The target is an iron chaperone from Bacillota, and the sequence used here may be just one domain of it. The site is a largely hydrophobic surface where helices and strands meet, bordered by a loop that mixes leucines with charged residues.

Target sequence: MSWQMPTFALHGNLVHFAAHKNHIGFYPGPSGIDAFKHELSEYKGAKGSVQFPLDKLLPYDLISRVVKFRVTENTKLAANRLKKKN

Starting nanobody (VHH): DVQLVESGGGLVQPGGSLRLSCAASESLSNLPQLAWYRQGPGEQRELVAVILGEVIAIYADSVKGRFTISRDNAKNMVYLLMSNLRPEDTAVYYCNRAPSEPWGQGTQVTVSS

Predicted starting complex, target first:
Amino acid sequence: MSWQMPTFALHGNLVHFAAHKNHIGFYPGPSGIDAFKHELSEYKGAKGSVQFPLDKLLPYDLISRVVKFRVTENTKLAANRLKKKN
Amino acid sequence: DVQLVESGGGLVQPGGSLRLSCAASESLSNLPQLAWYRQGPGEQRELVAVILGEVIAIYADSVKGRFTISRDNAKNMVYLLMSNLRPEDTAVYYCNRAPSEPWGQGTQVTVSS
């Protein structure tokens, strides 16, 4: 057990980013958006996505927490699938 | 404000590689967001790549798979490694935190046969 702060490594297949002319699209999926909807409510978005304007700094701490949530969630789902297979 | 100085541009043939450098005047631990932008002839400035913290890298679709943004906290440097360059990549490249911040002089990249 030697997990270091700061940022966890990003898995591309769990979340997605897209750079657009005036914003970054962030696609953590519906569970990621729903889990953080209060903190994300100030941004334009949809069920599985949110837009961060490029004219100001991105909310790095919030993004990191949403990504970490999705990593943890996906790890639990993978473990459950292995159990059901047996 | 933070001083950011771009370097590493030059003339290169299609298919070639270059590494751009962005030197920061203060510790990168205080700069969680840095980005590369570019402006081609007659075009508006556009985002190329962003690094958030140490590990989150985000790319414009036009450069995905060819460009890599990275940071070296010990040297206070952010890099853009450009591979498989195309004439369309010809531009002045800028390093900045966000478009609302002051722009530097940039570094010219020219890709031509």
């Amino acid at each position: 057990m030697s997990w270091q702060m700061p940022t966890f490594a990003l898995h591309g297949n769990l979340v997605h980013f897209a750079a657009h002319k005036n914003h970054i699209g962030f696609y953590p999926g519906p569970s990621g958006i729903d889990a953080f909807k209060h903190e994300l409510s100030e941004y334009k978005g949809a069920k599985g996505s949110v837009q961060f304007p490029l004219d100001k700094l991105l909310p790095y701490d919030l993004i990191s927490r949403v990504v970490k949530f999705r990593v943890t969630e996906n790890t639990k789902l993978a473990a459950n699938r292995l159990k059901k297979k047996n | 404000d933070v001083q950011l100085v771009e370097s590493g541009g030059g003339l290169v043939q299609p298919g070639g590689s270059l590494r751009l450098s962005c030197a920061a005047s203060e510790s990168l631990s205080n700069l969680p967001q840095l980005a590369w932008y570019r402006q081609g002839p007659g075009e508006q400035r556009e985002l190329v790549a962003v690094i958030l913290g140490e590990v989150i890298a985000i790319y414009a679709d036009s450069v995905k798979g060819r460009f890599t943004i990275s940071r070296d906290n010990a040297k206070n440097m952010v890099y853009l490694l450009m591979s498989n360059l195309r004439p369309e990549d010809t531009a002045v490249y800028y390093c900045n935190r966000a478009p609302s911040e002051p722009w530097g002089q940039g570094t010219q990249v020219t890709v031509s046969s």

Numbering runs sequentially along each chain and follows no antibody scheme. All structures and outcomes here come from computer modelling, so binding is predicted and never measured.

At the start, the binder's CDR1 sits against target L57, L58 and Y60. CDR2 reaches from L58 and Y60 across to the strand residues F17 and I24, while CDR3 follows the target loop from L54 to L57, with framework L47 also touching target L54. Each round makes one or more swaps in the template, the best design so far, and is compared with it.

Round 1 tries R97->F in CDR3, which is predicted to diminish binding. The arginine packs against target L57, whereas the phenylalanine variant has no reliable placement on the target. A ring might seem a natural partner for leucine, but this spot may need a flexible chain whose charged tip can reach water.

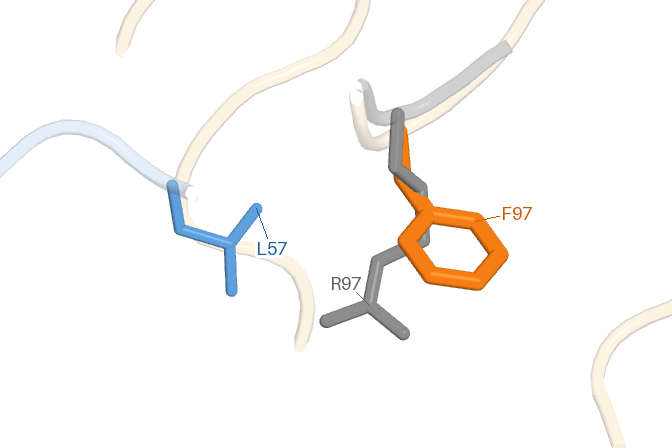
R97->F beside target L57, with the variant overlaid on the earlier pose, the old side chain in gray, the new one in orange and target residues in blue. In every panel, a dashed line is a polar contact in that particular model; the text goes by what most predictions agree on, which may be fewer bonds.

Round 2 makes G53->W in CDR2, and predicted binding is diminished. The glycine only grazes target Y60, and with tryptophan the complex cannot be modelled with confidence. There may be no room for the large ring, or the loop may rely on glycine's backbone freedom.

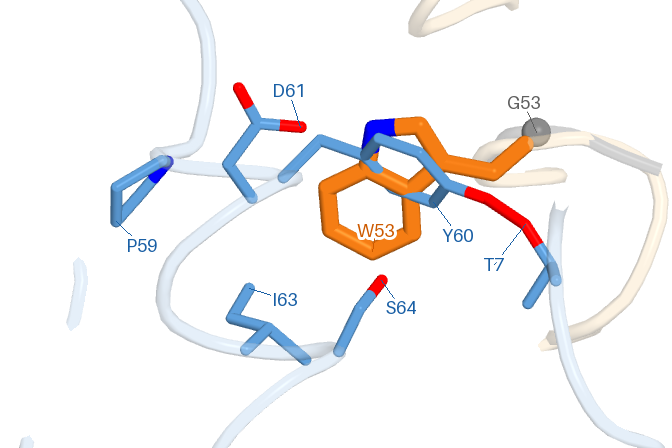
G53->W overlaid on the earlier pose, near target P59, Y60, D61 and I63.

In round 3, V55->D leaves predicted binding about level. This CDR2 valine rests on target T7 and A9, and the aspartate lies against F8 instead. Tolerance of a charge suggests an exposed position at the rim of the interface. The template keeps its valine.

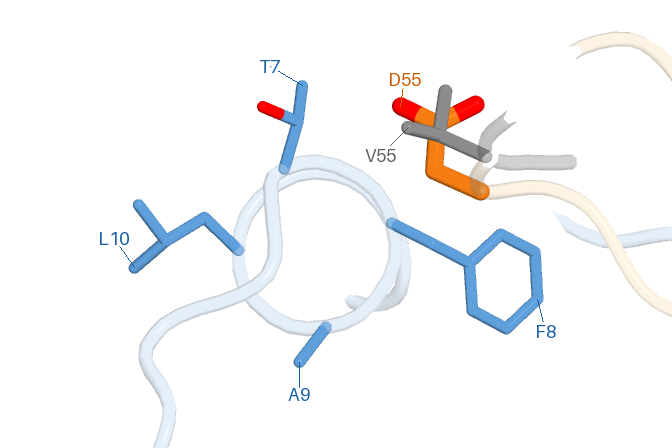
V55->D alongside target T7, F8, A9 and L10.

I58->Y, in round 4, is expected to diminish binding. The CDR2 isoleucine lies on F17 and I24 in the target's strands, and the tyrosine version finds no dependable binding position. This hydrophobic patch probably suits a compact aliphatic group better than a long ring with a polar tip.

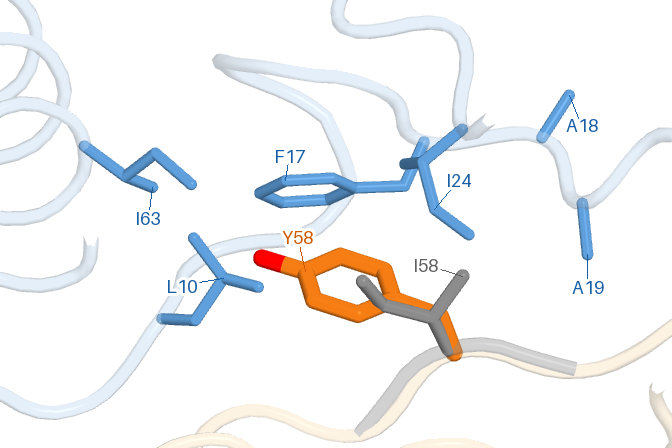
I58->Y overlaid on the earlier pose, near target F17, A18, A19 and I24.

Round 5 brings L52->V in CDR2, which diminishes modelled binding. The leucine contacts target L58 and Y60, while the valine variant cannot be placed confidently. Valine is still hydrophobic, so the likely problem is shape: it is shorter and branches closer to the backbone.

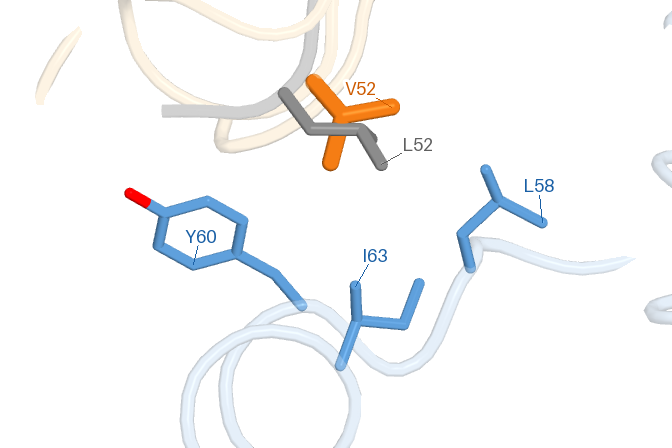
L52->V facing target L58, Y60 and I63.

Round 6 tests L52->T, and this too is predicted to diminish binding. The leucine's packing on target L58 and Y60 again gives way to an uncertain complex. Threonine has roughly valine's shape and adds a hydroxyl, which has little to offer a greasy surface. L52 stays in the template.

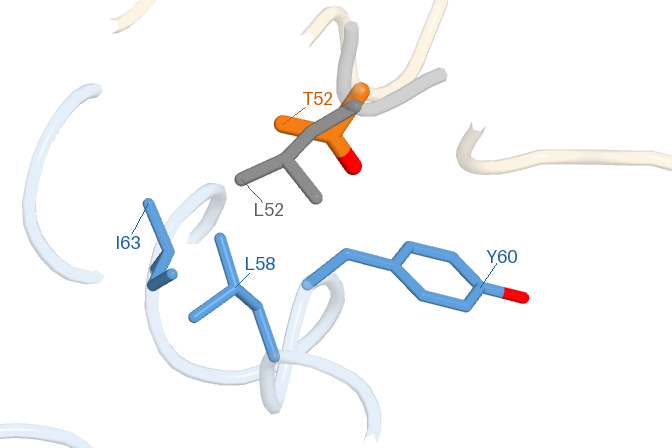
L52->T facing target L58, Y60 and I63.

In round 7, A98->K in CDR3 is predicted to boost binding. The alanine touches target K56, whereas the lysine lies against L57, and binder L52 picks up a contact with target I63. No salt bridge appears, so the benefit plausibly comes from lysine's long hydrocarbon stem lying along the loop. K98 joins the template.

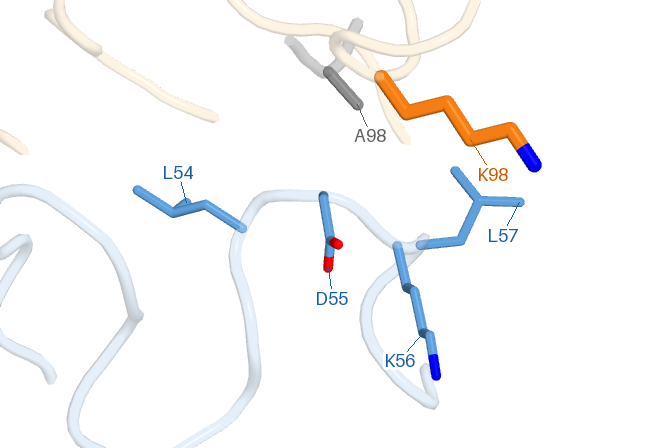
A98->K along target L54, D55, K56 and L57.

Round 8 combines L52->F + V55->L, and the pair diminishes predicted binding. In the template, L52 sits against target L58, Y60 and I63, and V55 has no consistent partner. The double variant yields no trustworthy arrangement. Crowding at position 52 is a reasonable guess, but this round cannot separate the two swaps.

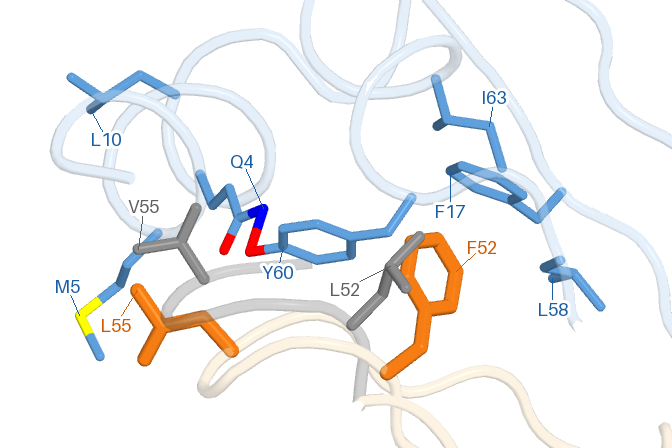
L52->F + V55->L among target residues including M5, F17, L58, Y60 and I63.

With S100->A in round 9, binding is predicted to diminish. The CDR3 serine only brushes target D55 in this template. The alanine makes no lasting contact, and the binder shifts on the target. Losing so light a touch hardly explains the result, although the hydroxyl may help hold CDR3 in shape.

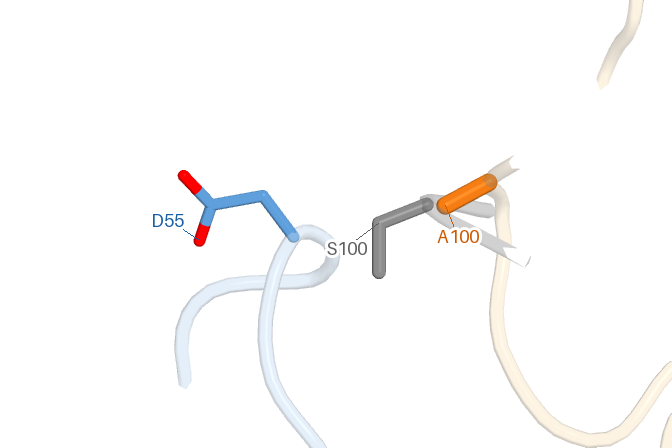
S100->A next to target D55.

Round 10 introduces P99->R in CDR3, which boosts predicted binding. The proline simply packs on target L54. The arginine lies against N22, L54 and D55, hydrogen bonds to N22 and the backbone of K21, and forms a salt bridge with D55. Its own backbone also hydrogen bonds to that of L54.

Nearby, binder K98 gains a contact with target D55 and binder S100 bonds to the D55 backbone. Binder I56 reaches target F8, while L52 loses target I63. The side-chain network is striking, but the gain could come from the main chain, since replacing proline frees an NH for hydrogen bonding. R99 is carried forward.

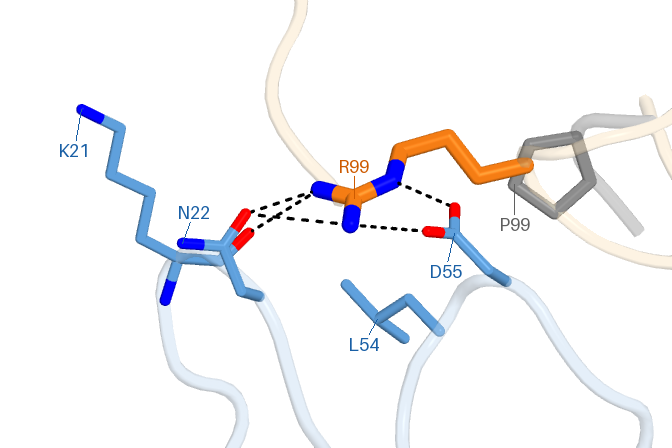
P99->R with target K21, N22, L54 and D55.

V55->S, in round 11, makes little difference to predicted binding. The valine now just skims target F8, and the serine is similarly loose against M5 and F8. As with aspartate, a polar group seems acceptable at this edge. The template is unchanged.

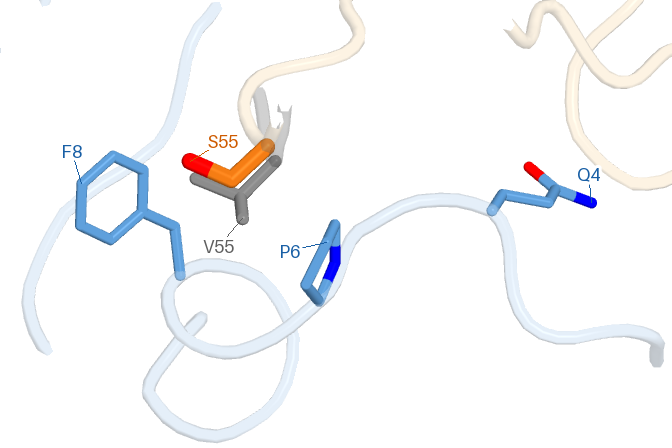
V55->S near target Q4, P6 and F8.

Round 12 makes K98->I, which is predicted to diminish binding sharply. The lysine spans target D55, K56 and L57, but the isoleucine touches only L54. Binder P32 loses target Y60, I56 loses target F8, and R99 loses its hydrogen bond to target N22. Binder Y59 and K64 form new hydrogen bonds to the backbone of target A19 and F17, respectively. Such scattered changes suggest that the short, branched side chain cannot follow the loop and the binder settles differently.

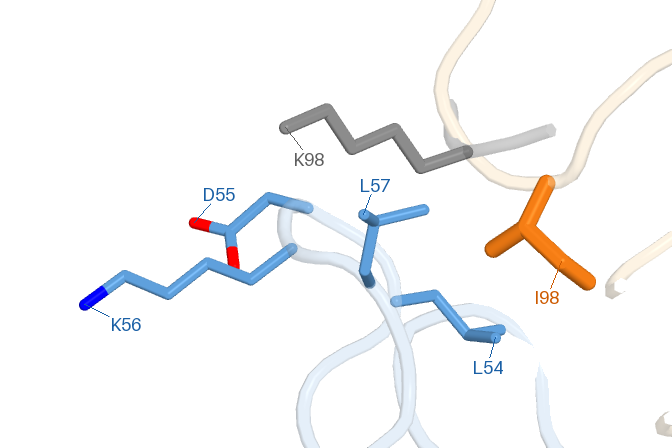
K98->I along target L54, D55, K56 and L57.

Round 13 pairs Q33->V + R99->S, and together they are predicted to boost binding. In CDR1, the glutamine touches target L57 and L58 and hydrogen bonds to the L58 backbone, while the valine keeps only the packing on L58. The serine gives up arginine's contacts with target K21, N22 and D55 but retains the packing and main-chain hydrogen bond with L54.

Binder L52 also trades target L58 for F17, and S100 lets go of target D55. The gain comes despite fewer polar contacts, perhaps through a better hydrophobic fit, though neither swap can be credited from this round alone. Both enter the template.

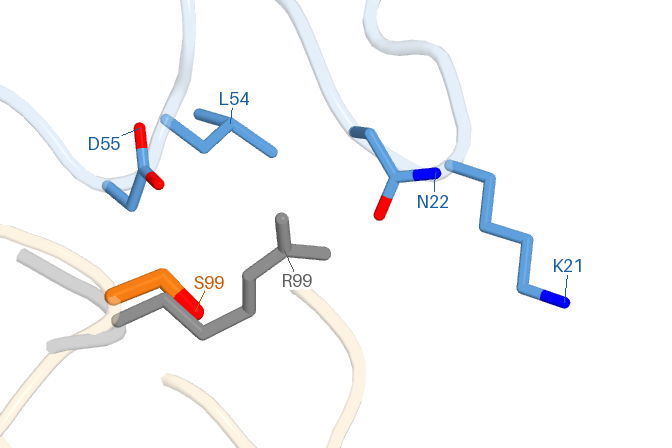
The R99->S swap with target K21, N22, L54 and D55.

In round 14, P32->L in CDR1 diminishes computed binding. Both residues pack against target Y60. Binder V33 adds target L57, and L52 moves from target F17 back to L58. These contacts give no clear reason for the loss, but proline's rigid ring may hold CDR1 in a useful shape.

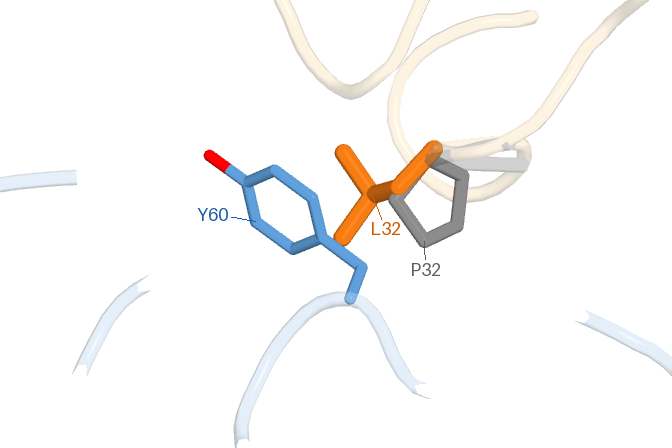
P32->L against target Y60.

Round 15 tries V55->S + S99->R, and predicted binding holds roughly steady. Position 55 loses its contact with target F8. The arginine restores the hydrogen bonds to target K21 and N22 and the salt bridge with D55, while binder L52 regains target L58 and S100 regains target D55. The extra contacts bring no net benefit, so the template stands.

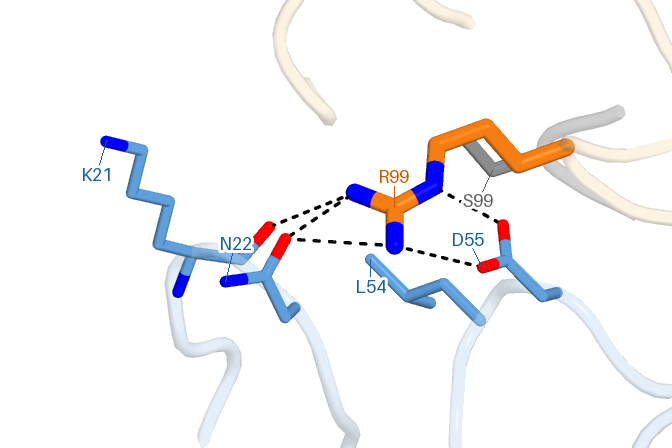
The S99->R swap with target K21, N22, L54 and D55.

For P32->L + A57->L, in round 16, the prediction is greatly diminished binding. Position 32 still meets target Y60, and binder L52 again loses target F17. Binder position 57, in CDR2, has no stable target contact as either alanine or leucine. The drop is larger than for P32->L alone, which suggests an added indirect cost from A57->L, possibly through the shape of CDR2.

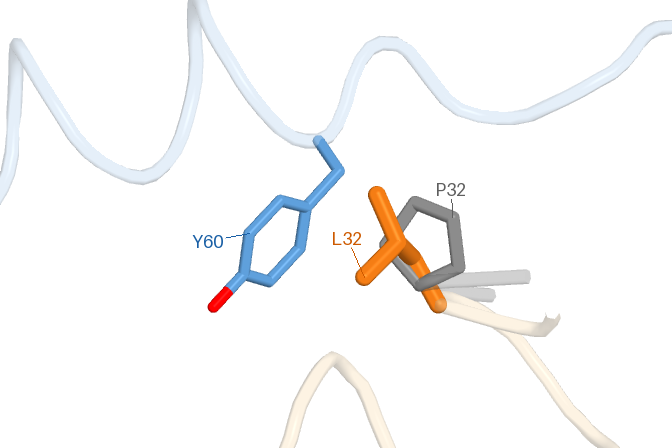
The P32->L swap against target Y60.

Round 17 tests L52->F by itself, and it is predicted to diminish binding steeply. The leucine touches target F17, Y60 and I63. The phenylalanine keeps Y60 and I63 but exchanges F17 for L58, and binder S100 recovers its hydrogen bond to the backbone of target D55. With smaller and larger replacements both faring worse, this hydrophobic hollow appears to select for leucine's size and shape.

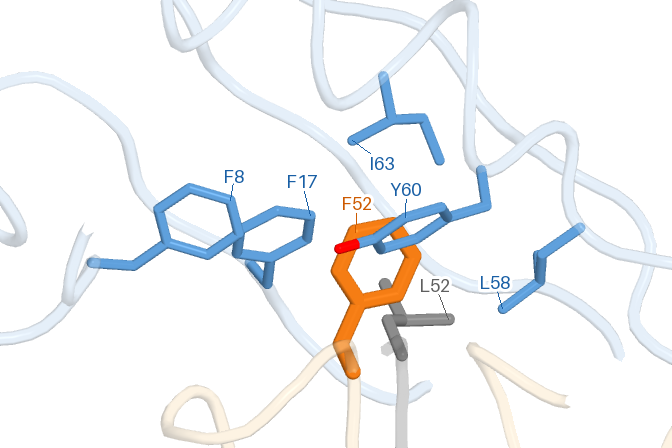
L52->F among target F8, F17, L58, Y60 and I63.

In round 18, S99->R alone leaves predicted binding essentially unchanged, and the template keeps serine. The arginine rebuilds its network with target K21, N22 and D55. Binder L52 adds target L58, V55 touches target M5, and S100 bonds to the backbone of target D55. Serine and arginine share the main-chain hydrogen bond with target L54, which therefore looks more important than the salt bridge. This variant also differs from the round 10 design only by Q33->V, pointing to that swap as the source of the gain in round 13.

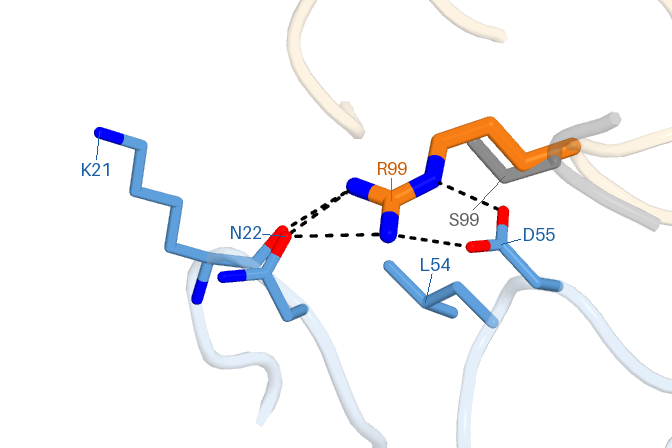
S99->R with target K21, N22, L54 and D55.

The best design is the one from round 13, carrying Q33->V + A98->K + P99->S relative to the start. It is predicted to bind far better than the starting nanobody, with moderate confidence in the modelled interface.

Final sequence: DVQLVESGGGLVQPGGSLRLSCAASESLSNLPVLAWYRQGPGEQRELVAVILGEVIAIYADSVKGRFTISRDNAKNMVYLLMSNLRPEDTAVYYCNRKSSEPWGQGTQVTVSS

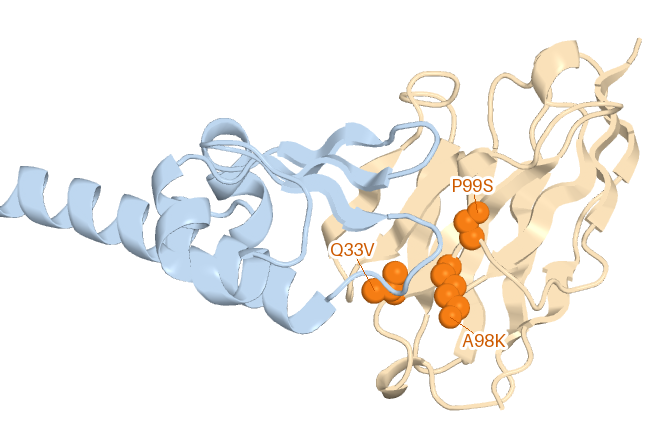
The final complex, with the target in pale blue, the binder in pale orange and the side chains that differ from the start as orange spheres.

For this target, the predictions favor closely fitting aliphatic side chains across the hydrophobic surface. Binder L52 sits against target F17, Y60 and I63, and binder I58 covers target F17, A18, A19 and I24. Binder I56 and L47 add packing on target F8, F17 and L54, though neither is varied here. In CDR1, proline is preferred at 32, against target Y60, and a small hydrophobic residue at 33, against target L58.

Along the target loop from L54 to L57, the predictions favor long, flexible, positively charged side chains at binder positions 97 and 98. Position 99 appears to need a backbone able to hydrogen bond with target L54, and serine serves as well as arginine. Serine is also preferred to alanine at binder 100, despite having no steady contact in the final model, while binder 55 tolerates polar residues.

The swaps to avoid are the bulky aromatics tried at binder positions 52, 53, 58 and 97, short branched residues at 52 and 98, and leucine at 32 and probably 57. Extra hydrogen bonds or a salt bridge do not by themselves raise predicted binding at this site, where shape seems to count for more.